The target is a histidine kinase from Bacillota.

Here is its sequence: MDRLLTKQDLADRWQVSITTIDRWTDDGVISPVKGLPSKRFNLEHVLQLEGTEIGKLSPLERKRLERKLKQLEDEKEKLRIENEELRDYVKSIVGNGIKFIGEVAR

And here is our starting minibinder: HNNGKSLKQQVEDLRQDKLEYLQMIKVLTGYGLAAANLGSPKLLAKYKKKLEKEFAKLKAMMKNIPDAEVASVAQEVYDLVVDFLAVIDS

Here is the predicted structure of the unmutated complex.
Amino acid sequence: MDRLLTKQDLADRWQVSITTIDRWTDDGVISPVKGLPSKRFNLEHVLQLEGTEIGKLSPLERKRLERKLKQLEDEKEKLRIENEELRDYVKSIVGNGIKFIGEVAR
Amino acid sequence: HNNGKSLKQQVEDLRQDKLEYLQMIKVLTGYGLAAANLGSPKLLAKYKKKLEKEFAKLKAMMKNIPDAEVASVAQEVYDLVVDFLAVIDS
Repeated sequence: MDRLLTKQDLADRWQVSITTIDRWTDDGVISPVKGLPSKRFNLEHVLQLEGTEIGKLSPLERKRLERKLKQLEDEKEKLRIENEELRDYVKSIVGNGIKFIGEVAR
Repeated sequence: HNNGKSLKQQVEDLRQDKLEYLQMIKVLTGYGLAAANLGSPKLLAKYKKKLEKEFAKLKAMMKNIPDAEVASVAQEVYDLVVDFLAVIDS
């Protein structure tokens, strides 16, 4: 007798969002039981994923996503610093321009 | 504060901000060059030291710009500043 899990059961089990379960289903990483009106997942298939090469690929995908996130965070900080410097540069040009205009008008 | 925006969107917003600052610098430097050419390079010489300091800072930032659109605008600004400093020095 096969036990069936809901999307919420998988989300809780793997500590991920329902949206992630939907994405993995659409990508073919997990497959629902066919012929049911709502998505249900065979517990034995879930256990196979946790113990197979597909389960090993999950840690590799996580590491790839963590590297991407770090890259974006580093780019954000670099841009934040560069924008601060550019803003200060604009203020300096405007300030020098105001002094120049005042000197010309004399 | 960027609560509610994805990290990707936050980075894209900062790239757009950078382009806007570079475009403002291009316009402002072009006005300075026009003023120097029209008749007052000696008055602009008072600001030369400050402008050279800010130019060196801008030049350093331009060497590491990976986004091609931002780099293109930055090159235009660089060329204008070079022309501006050459007018002041003549």

Every structure and outcome we discuss is a computed prediction, with no experiment behind it.

## Design 1

We begin with Tyr31Phe in the binder's first helix and Ala60Lys in its second, a pair that likely favors complex formation. Neither position holds a lasting contact with the target, before or after, so the contacts don't explain the gain. This becomes the running best.

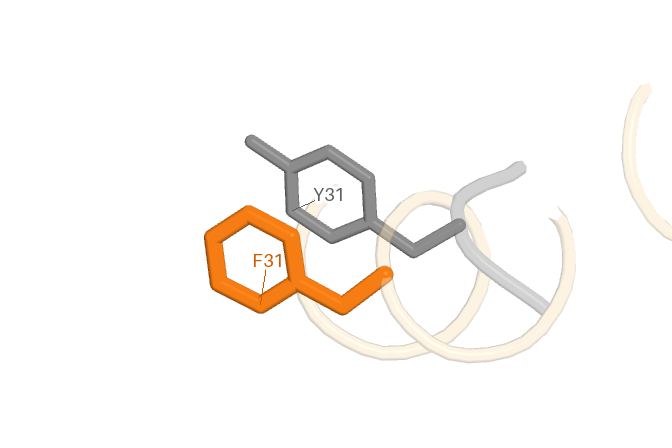
Here is Tyr31Phe, old side chain gray and new one orange; target residues are blue in these close-ups, though none is near enough here. Dashes in these pictures mark polar contacts in a single prediction; some don't hold up in repeat predictions, and the text doesn't count them.

## Design 2

Tyr47Asn with Met61Arg, both in helix 2, is predicted to be unfavorable for binding. Tyr47 rests against the target's Phe100 and Glu103, and Met61 against its Glu85, Leu86 and Tyr89. Neither replacement keeps those contacts, and the binder shifts. Polar side chains presumably make poor substitutes on these partly greasy patches. We keep the running best.

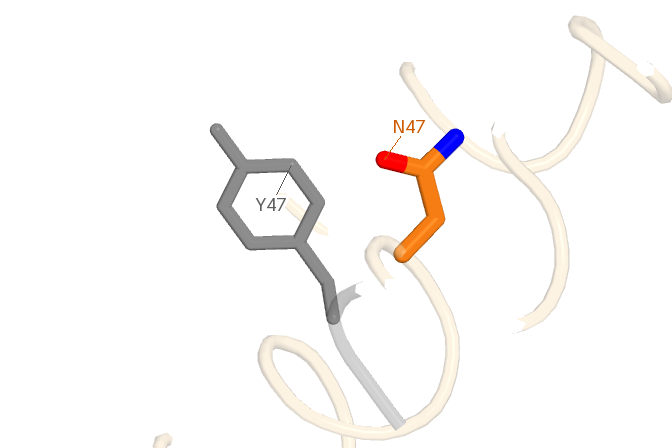
Tyr47Asn, with the old binder overlaid on the new pose and no target residue in range.

## Design 3

Now take Gly4Pro near the N-terminus, Gln10Glu in helix 1 and Asp83Asn in helix 3. What they do, basically, is boost predicted binding. Position 10 trades a hydrogen bond to the target's Lys76 for a salt bridge, Asn83 meets target Ile101, and Pro4 stays free. The binder also moves, pairing its Glu69 with target Arg87. Better charge pairing may help, but we can't divide the credit. All three substitutions carry forward.

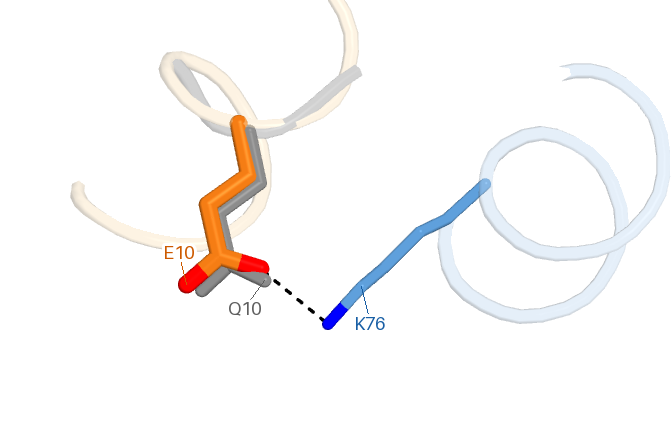
Gln10Glu beside the target's Lys76.

## Design 4

Glu10Ala with Phe31Thr, in helix 1, likely disfavors complex formation. Alanine still touches the target's Lys76 but cannot pair with its charge. Phe31 by now lies across target Gly97 and Ile101, and the smaller threonine reaches only Ile101. Either loss could matter, as could the accompanying shift in pose. We keep neither substitution.

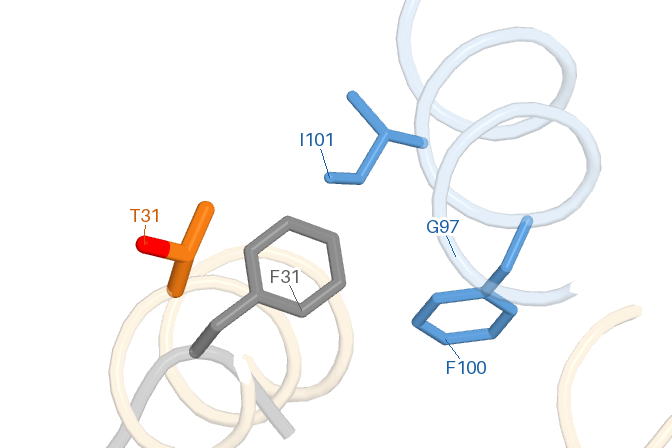
Phe31Thr with the target's Gly97, Phe100 and Ile101.

## Design 5

Lys18Arg in helix 1, with Glu76Asn in helix 3, is predicted to be strongly unfavorable for binding. Arginine preserves the salt bridge to target Glu82 and adds contacts with target Leu79 and Asn83. Position 76 gives up its charge and a glancing contact with target Lys91. That may cost some attraction, but the contacts hardly account for so large a drop. The running best stands.

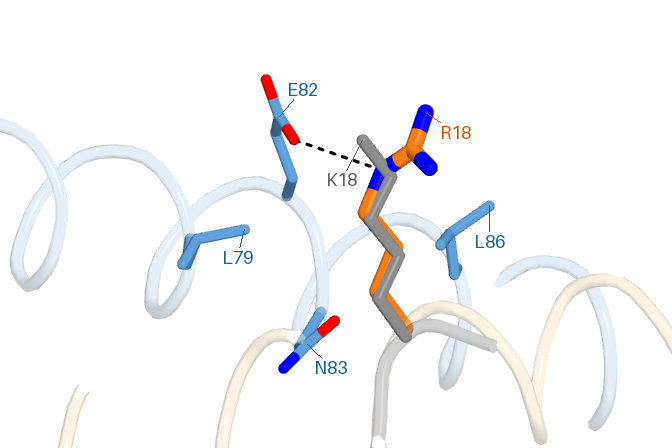
Lys18Arg among the target's Leu79, Glu82, Asn83 and Leu86.

## Design 6

What Ala35Leu does, late in helix 1, is sharply reduce predicted binding. Alanine sits against the target's Phe100, and leucine reaches its Ile101 as well. But the binder's Leu80 loses its hold on target Val94 and Gly97, which suggests that the extra bulk disturbs the packing next door. Alanine stays.

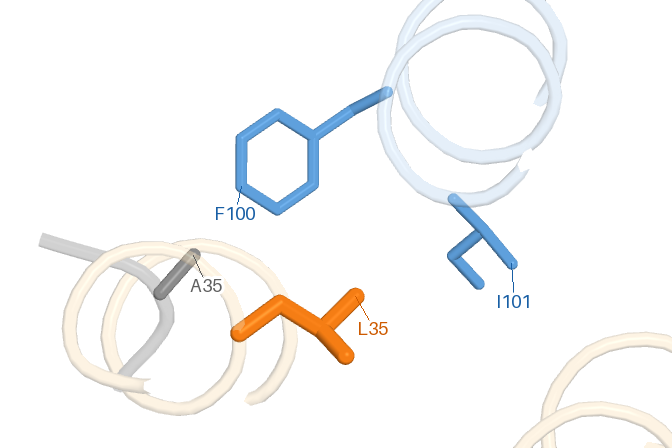
Ala35Leu next to the target's Phe100 and Ile101.

## Design 7

Val11Ile, in helix 1, likely disfavors complex formation by a wide margin. Both side chains contact the target's Leu72, Glu75 and Lys76, while far away the binder's Phe84 leaves target Phe100. Perhaps the site has no room for another carbon, though the contacts don't establish that. We keep valine.

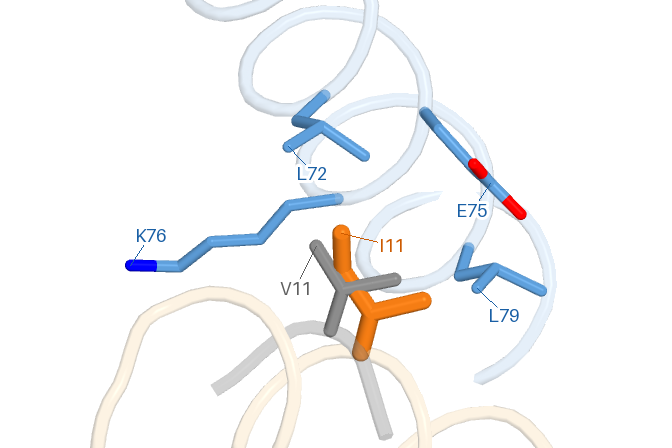
Val11Ile with the target's Leu72, Glu75, Lys76 and Leu79.

## Design 8

Leu38Arg in a loop, with Val77Met in helix 3, is computed to be highly unfavorable for binding. Leu38 brushes the target's Phe100, and Val77 its Val90 and Val94. Both contacts vanish, the binder moves, and its Glu69 separates from target Arg87. A charge or a longer side chain may fit badly beside this hydrophobic surface. Neither is carried forward.

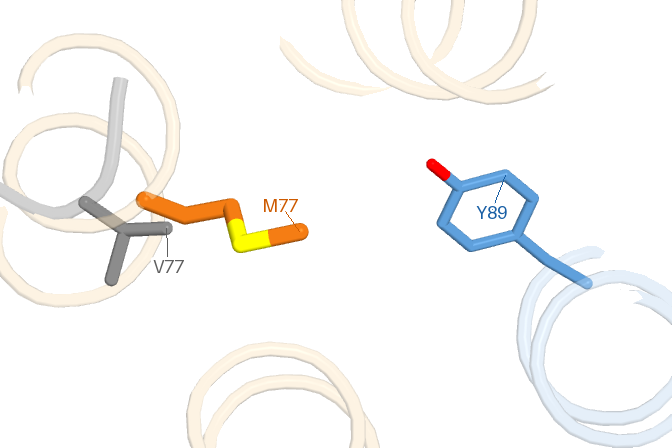
Val77Met and the target's Tyr89, with the old binder overlaid on the new pose.

## Design 9

Next come Phe31Tyr in helix 1 and Glu69Ser and Val73Ala in helix 3. What they do is greatly reduce predicted binding. Position 31 lets go of the target's Gly97 and Ile101, serine loses the salt bridge to its Arg87, and alanine keeps Arg87 but misses its Val90 and Lys91. In the shifted pose, binder Leu80 loses packing too. The damage may well be shared, and the running best remains.

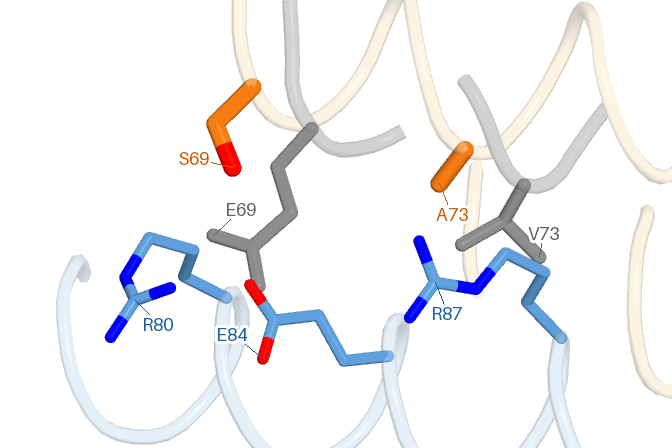
Val73Ala and Glu69Ser with the target's Arg80, Glu84 and Arg87, the old binder superimposed on the new pose.

## Design 10

Ile25Leu, midway along helix 1, likely favors complex formation. Either isomer lies against the target's Tyr89 and Val90. The differences appear elsewhere: binder Leu38 reaches target Val104, binder Glu76 pairs with target Lys91, and binder Phe84 moves from target Phe100 to Ile101. Leucine's different branching may let the helices settle differently. This is our new running best.

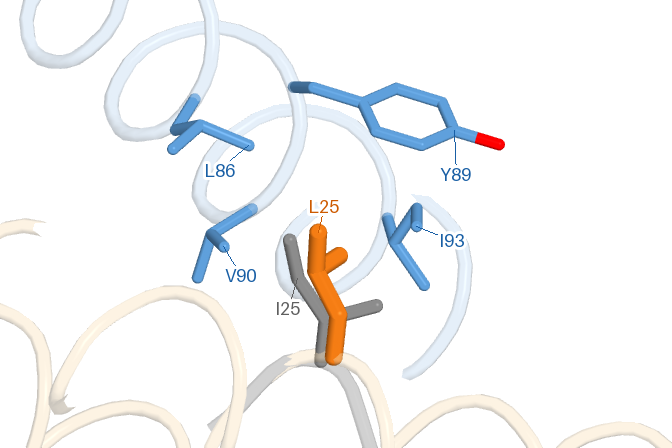
Ile25Leu among the target's Leu86, Tyr89, Val90 and Ile93.

## Design 11

Arg15Lys, in helix 1, is predicted to be neutral for binding. Lysine maintains the salt bridge to the target's Glu75 and also leans on its Leu79. Either positive side chain seems to serve, and we stay with arginine.

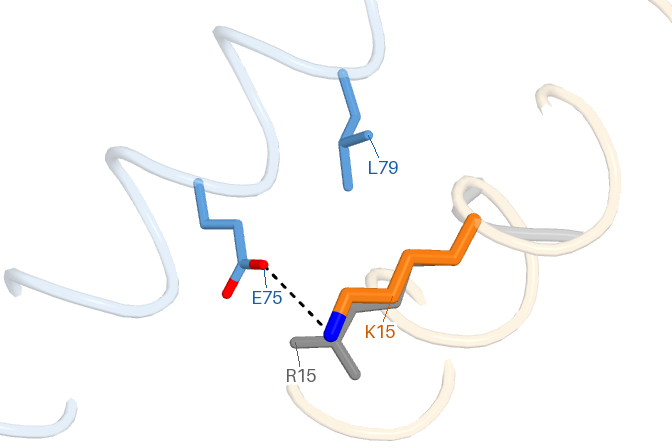
Arg15Lys beside the target's Glu75 and Leu79.

## Design 12

What Leu19Lys and Gly30Ala in helix 1 do, together with Ser40Asp in a loop, is leave predicted binding about where it was. None of these positions engages the target steadily in either form, which probably explains the tolerance. The running best is unchanged.

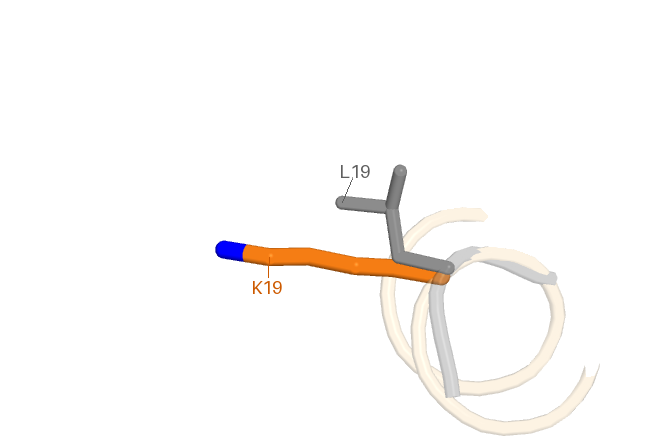
Leu19Lys, with no target residue near enough to show.

## Design 13

His1Gly at the N-terminus, with Leu25Ile, likely leaves complex formation essentially unaffected. Position 1 stays off the target, and position 25 still meets its Tyr89 and Val90. Notice that this undoes design 10 at no clear cost, albeit alongside another substitution, so leucine's advantage is uncertain. We retain the running best.

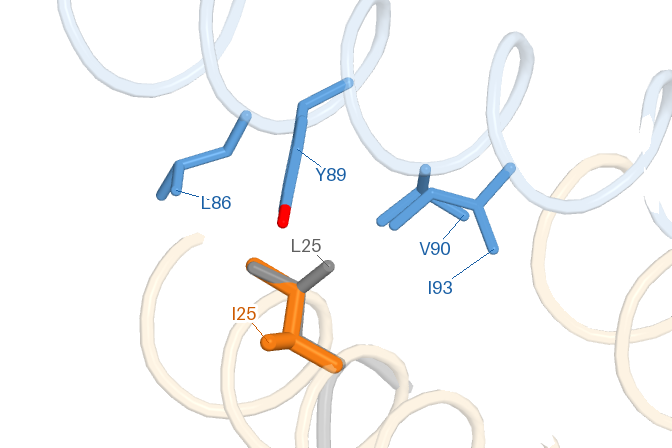
Leu25Ile with the target's Leu86, Tyr89, Val90 and Ile93.

## Design 14

Arg15Lys, now with Ser72Glu and Asn83Leu in helix 3, is expected to be neutral for binding. Lysine again pairs with the target's Glu75, and position 72 remains without a partner. Leu83 sits more fully against target Ile101 than asparagine does, and binder Val87 joins it. The added hydrophobic contact brings no net gain in this combination, so nothing carries forward.

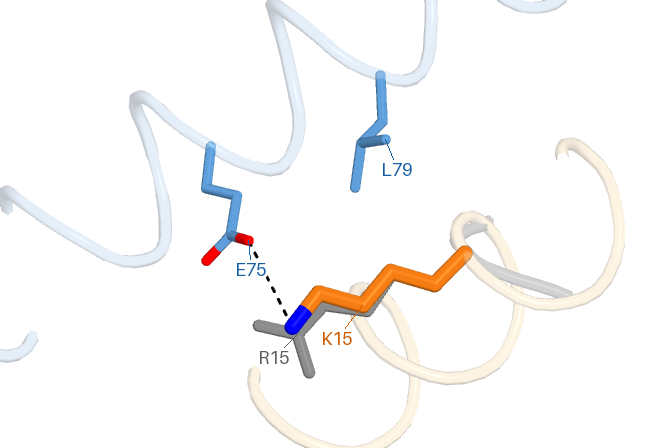
Arg15Lys in this design, with the target's Glu75 and Leu79.

## Design 15

What Asn2Lys does, basically, is leave modelled binding as it was. Neither side chain at this spot in the N-terminal tail settles on the target, so the new charge apparently has nothing to pair with. Asparagine stays.

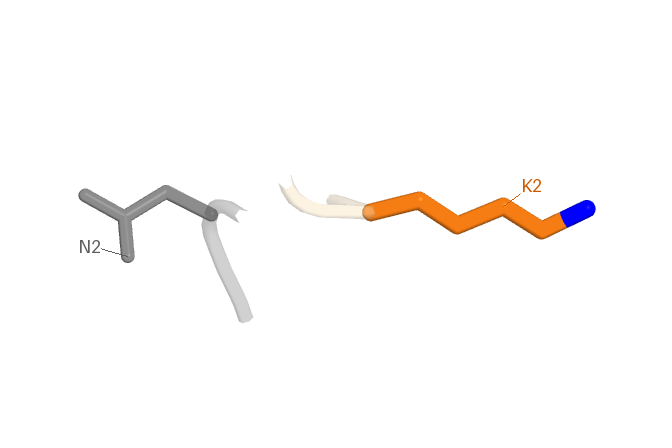
Asn2Lys, with the old binder overlaid on the new pose and no target residue nearby.

## Design 16

Leu14Glu, Lys18His and Tyr21Phe, along one face of helix 1, likely disfavor complex formation severely. In the running best, Leu14 lies against the target's Lys76 and Leu79, Lys18 pairs with its Glu82, and Tyr21 covers its Asn83, Leu86 and Arg87. The new binder can't be placed reliably, so we have no new contacts to read. Burying a charge and losing a salt bridge are plausible causes. We discard all three.

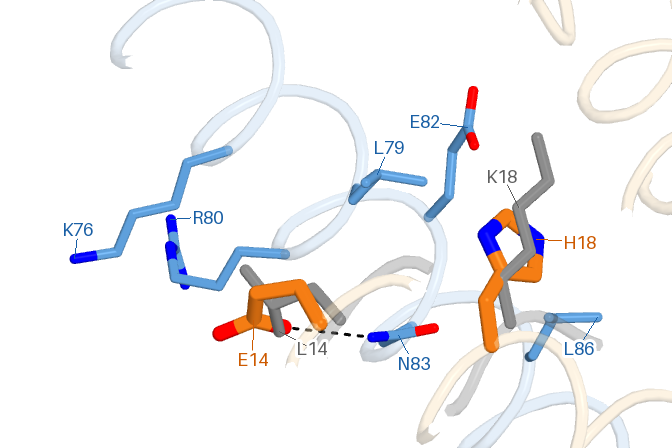
Leu14Glu and Lys18His with target residues including Lys76, Leu79, Glu82 and Asn83.

## Design 17

Leu14Tyr alone is predicted to be very unfavorable for binding. Tyrosine keeps leucine's contacts, including the backbone hydrogen bond with target Asn83, and adds target Arg80. Yet the binder shifts, and its Arg15, Leu28 and Phe31 lose the target's Glu75, Val90 and Gly97, respectively. The ring is probably too bulky for the original fit. Leucine stays.

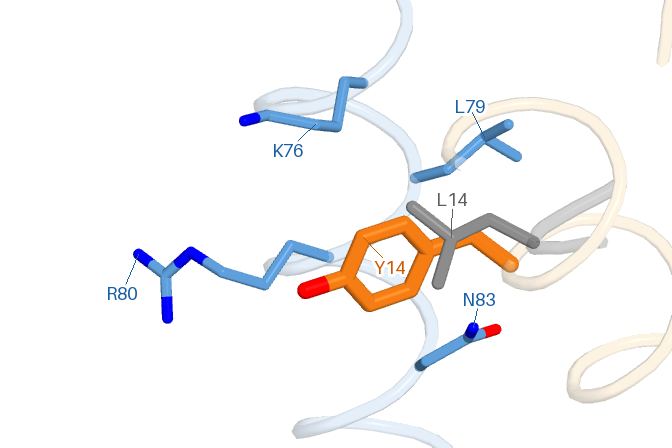
Leu14Tyr among the target's Lys76, Leu79, Arg80 and Asn83.

## What the target wants

The overall best is design 10, predicted to bind far better than the start, with a confidently modelled interface. It carries Gly4Pro, Gln10Glu, Ile25Leu, Tyr31Phe, Ala60Lys and Asp83Asn.

Here is its sequence: HNNPKSLKQEVEDLRQDKLEYLQMLKVLTGFGLAAANLGSPKLLAKYKKKLEKEFAKLKKMMKNIPDAEVASVAQEVYDLVVNFLAVIDS

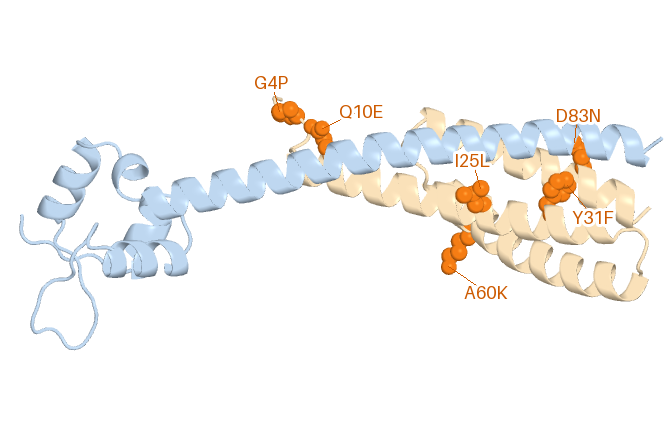
The whole final complex, with the target pale blue, the binder pale orange and the substituted side chains as orange spheres.

So, the predictions favor a binder that lays helices 1 and 3 along the helical target. In helix 1, they favor modest aliphatic side chains at Val11 and Leu14, leucine or isoleucine at 25 and a small Ala35, and they keep the rings of Tyr21 and Phe31. Binder Leu28, Leu38, Val73, Leu80 and Phe84 cover the hydrophobic stretch from target Val90 to Val104.

Around that packing, they favor complementary charges. The binder's glutamates at 10, 69 and 76 face the target's Lys76, Arg87 and Lys91, while its arginine or lysine at 15 and its Lys18 face the target's Glu75 and Glu82. Most of these positions change only in groups, so their individual weight is uncertain.

What should we avoid? The predictions go against combinations that strip away this packing and these salt bridges, and against the larger side chains tried at binder positions 11, 14 and 35, even when the bigger residue touches more of the target.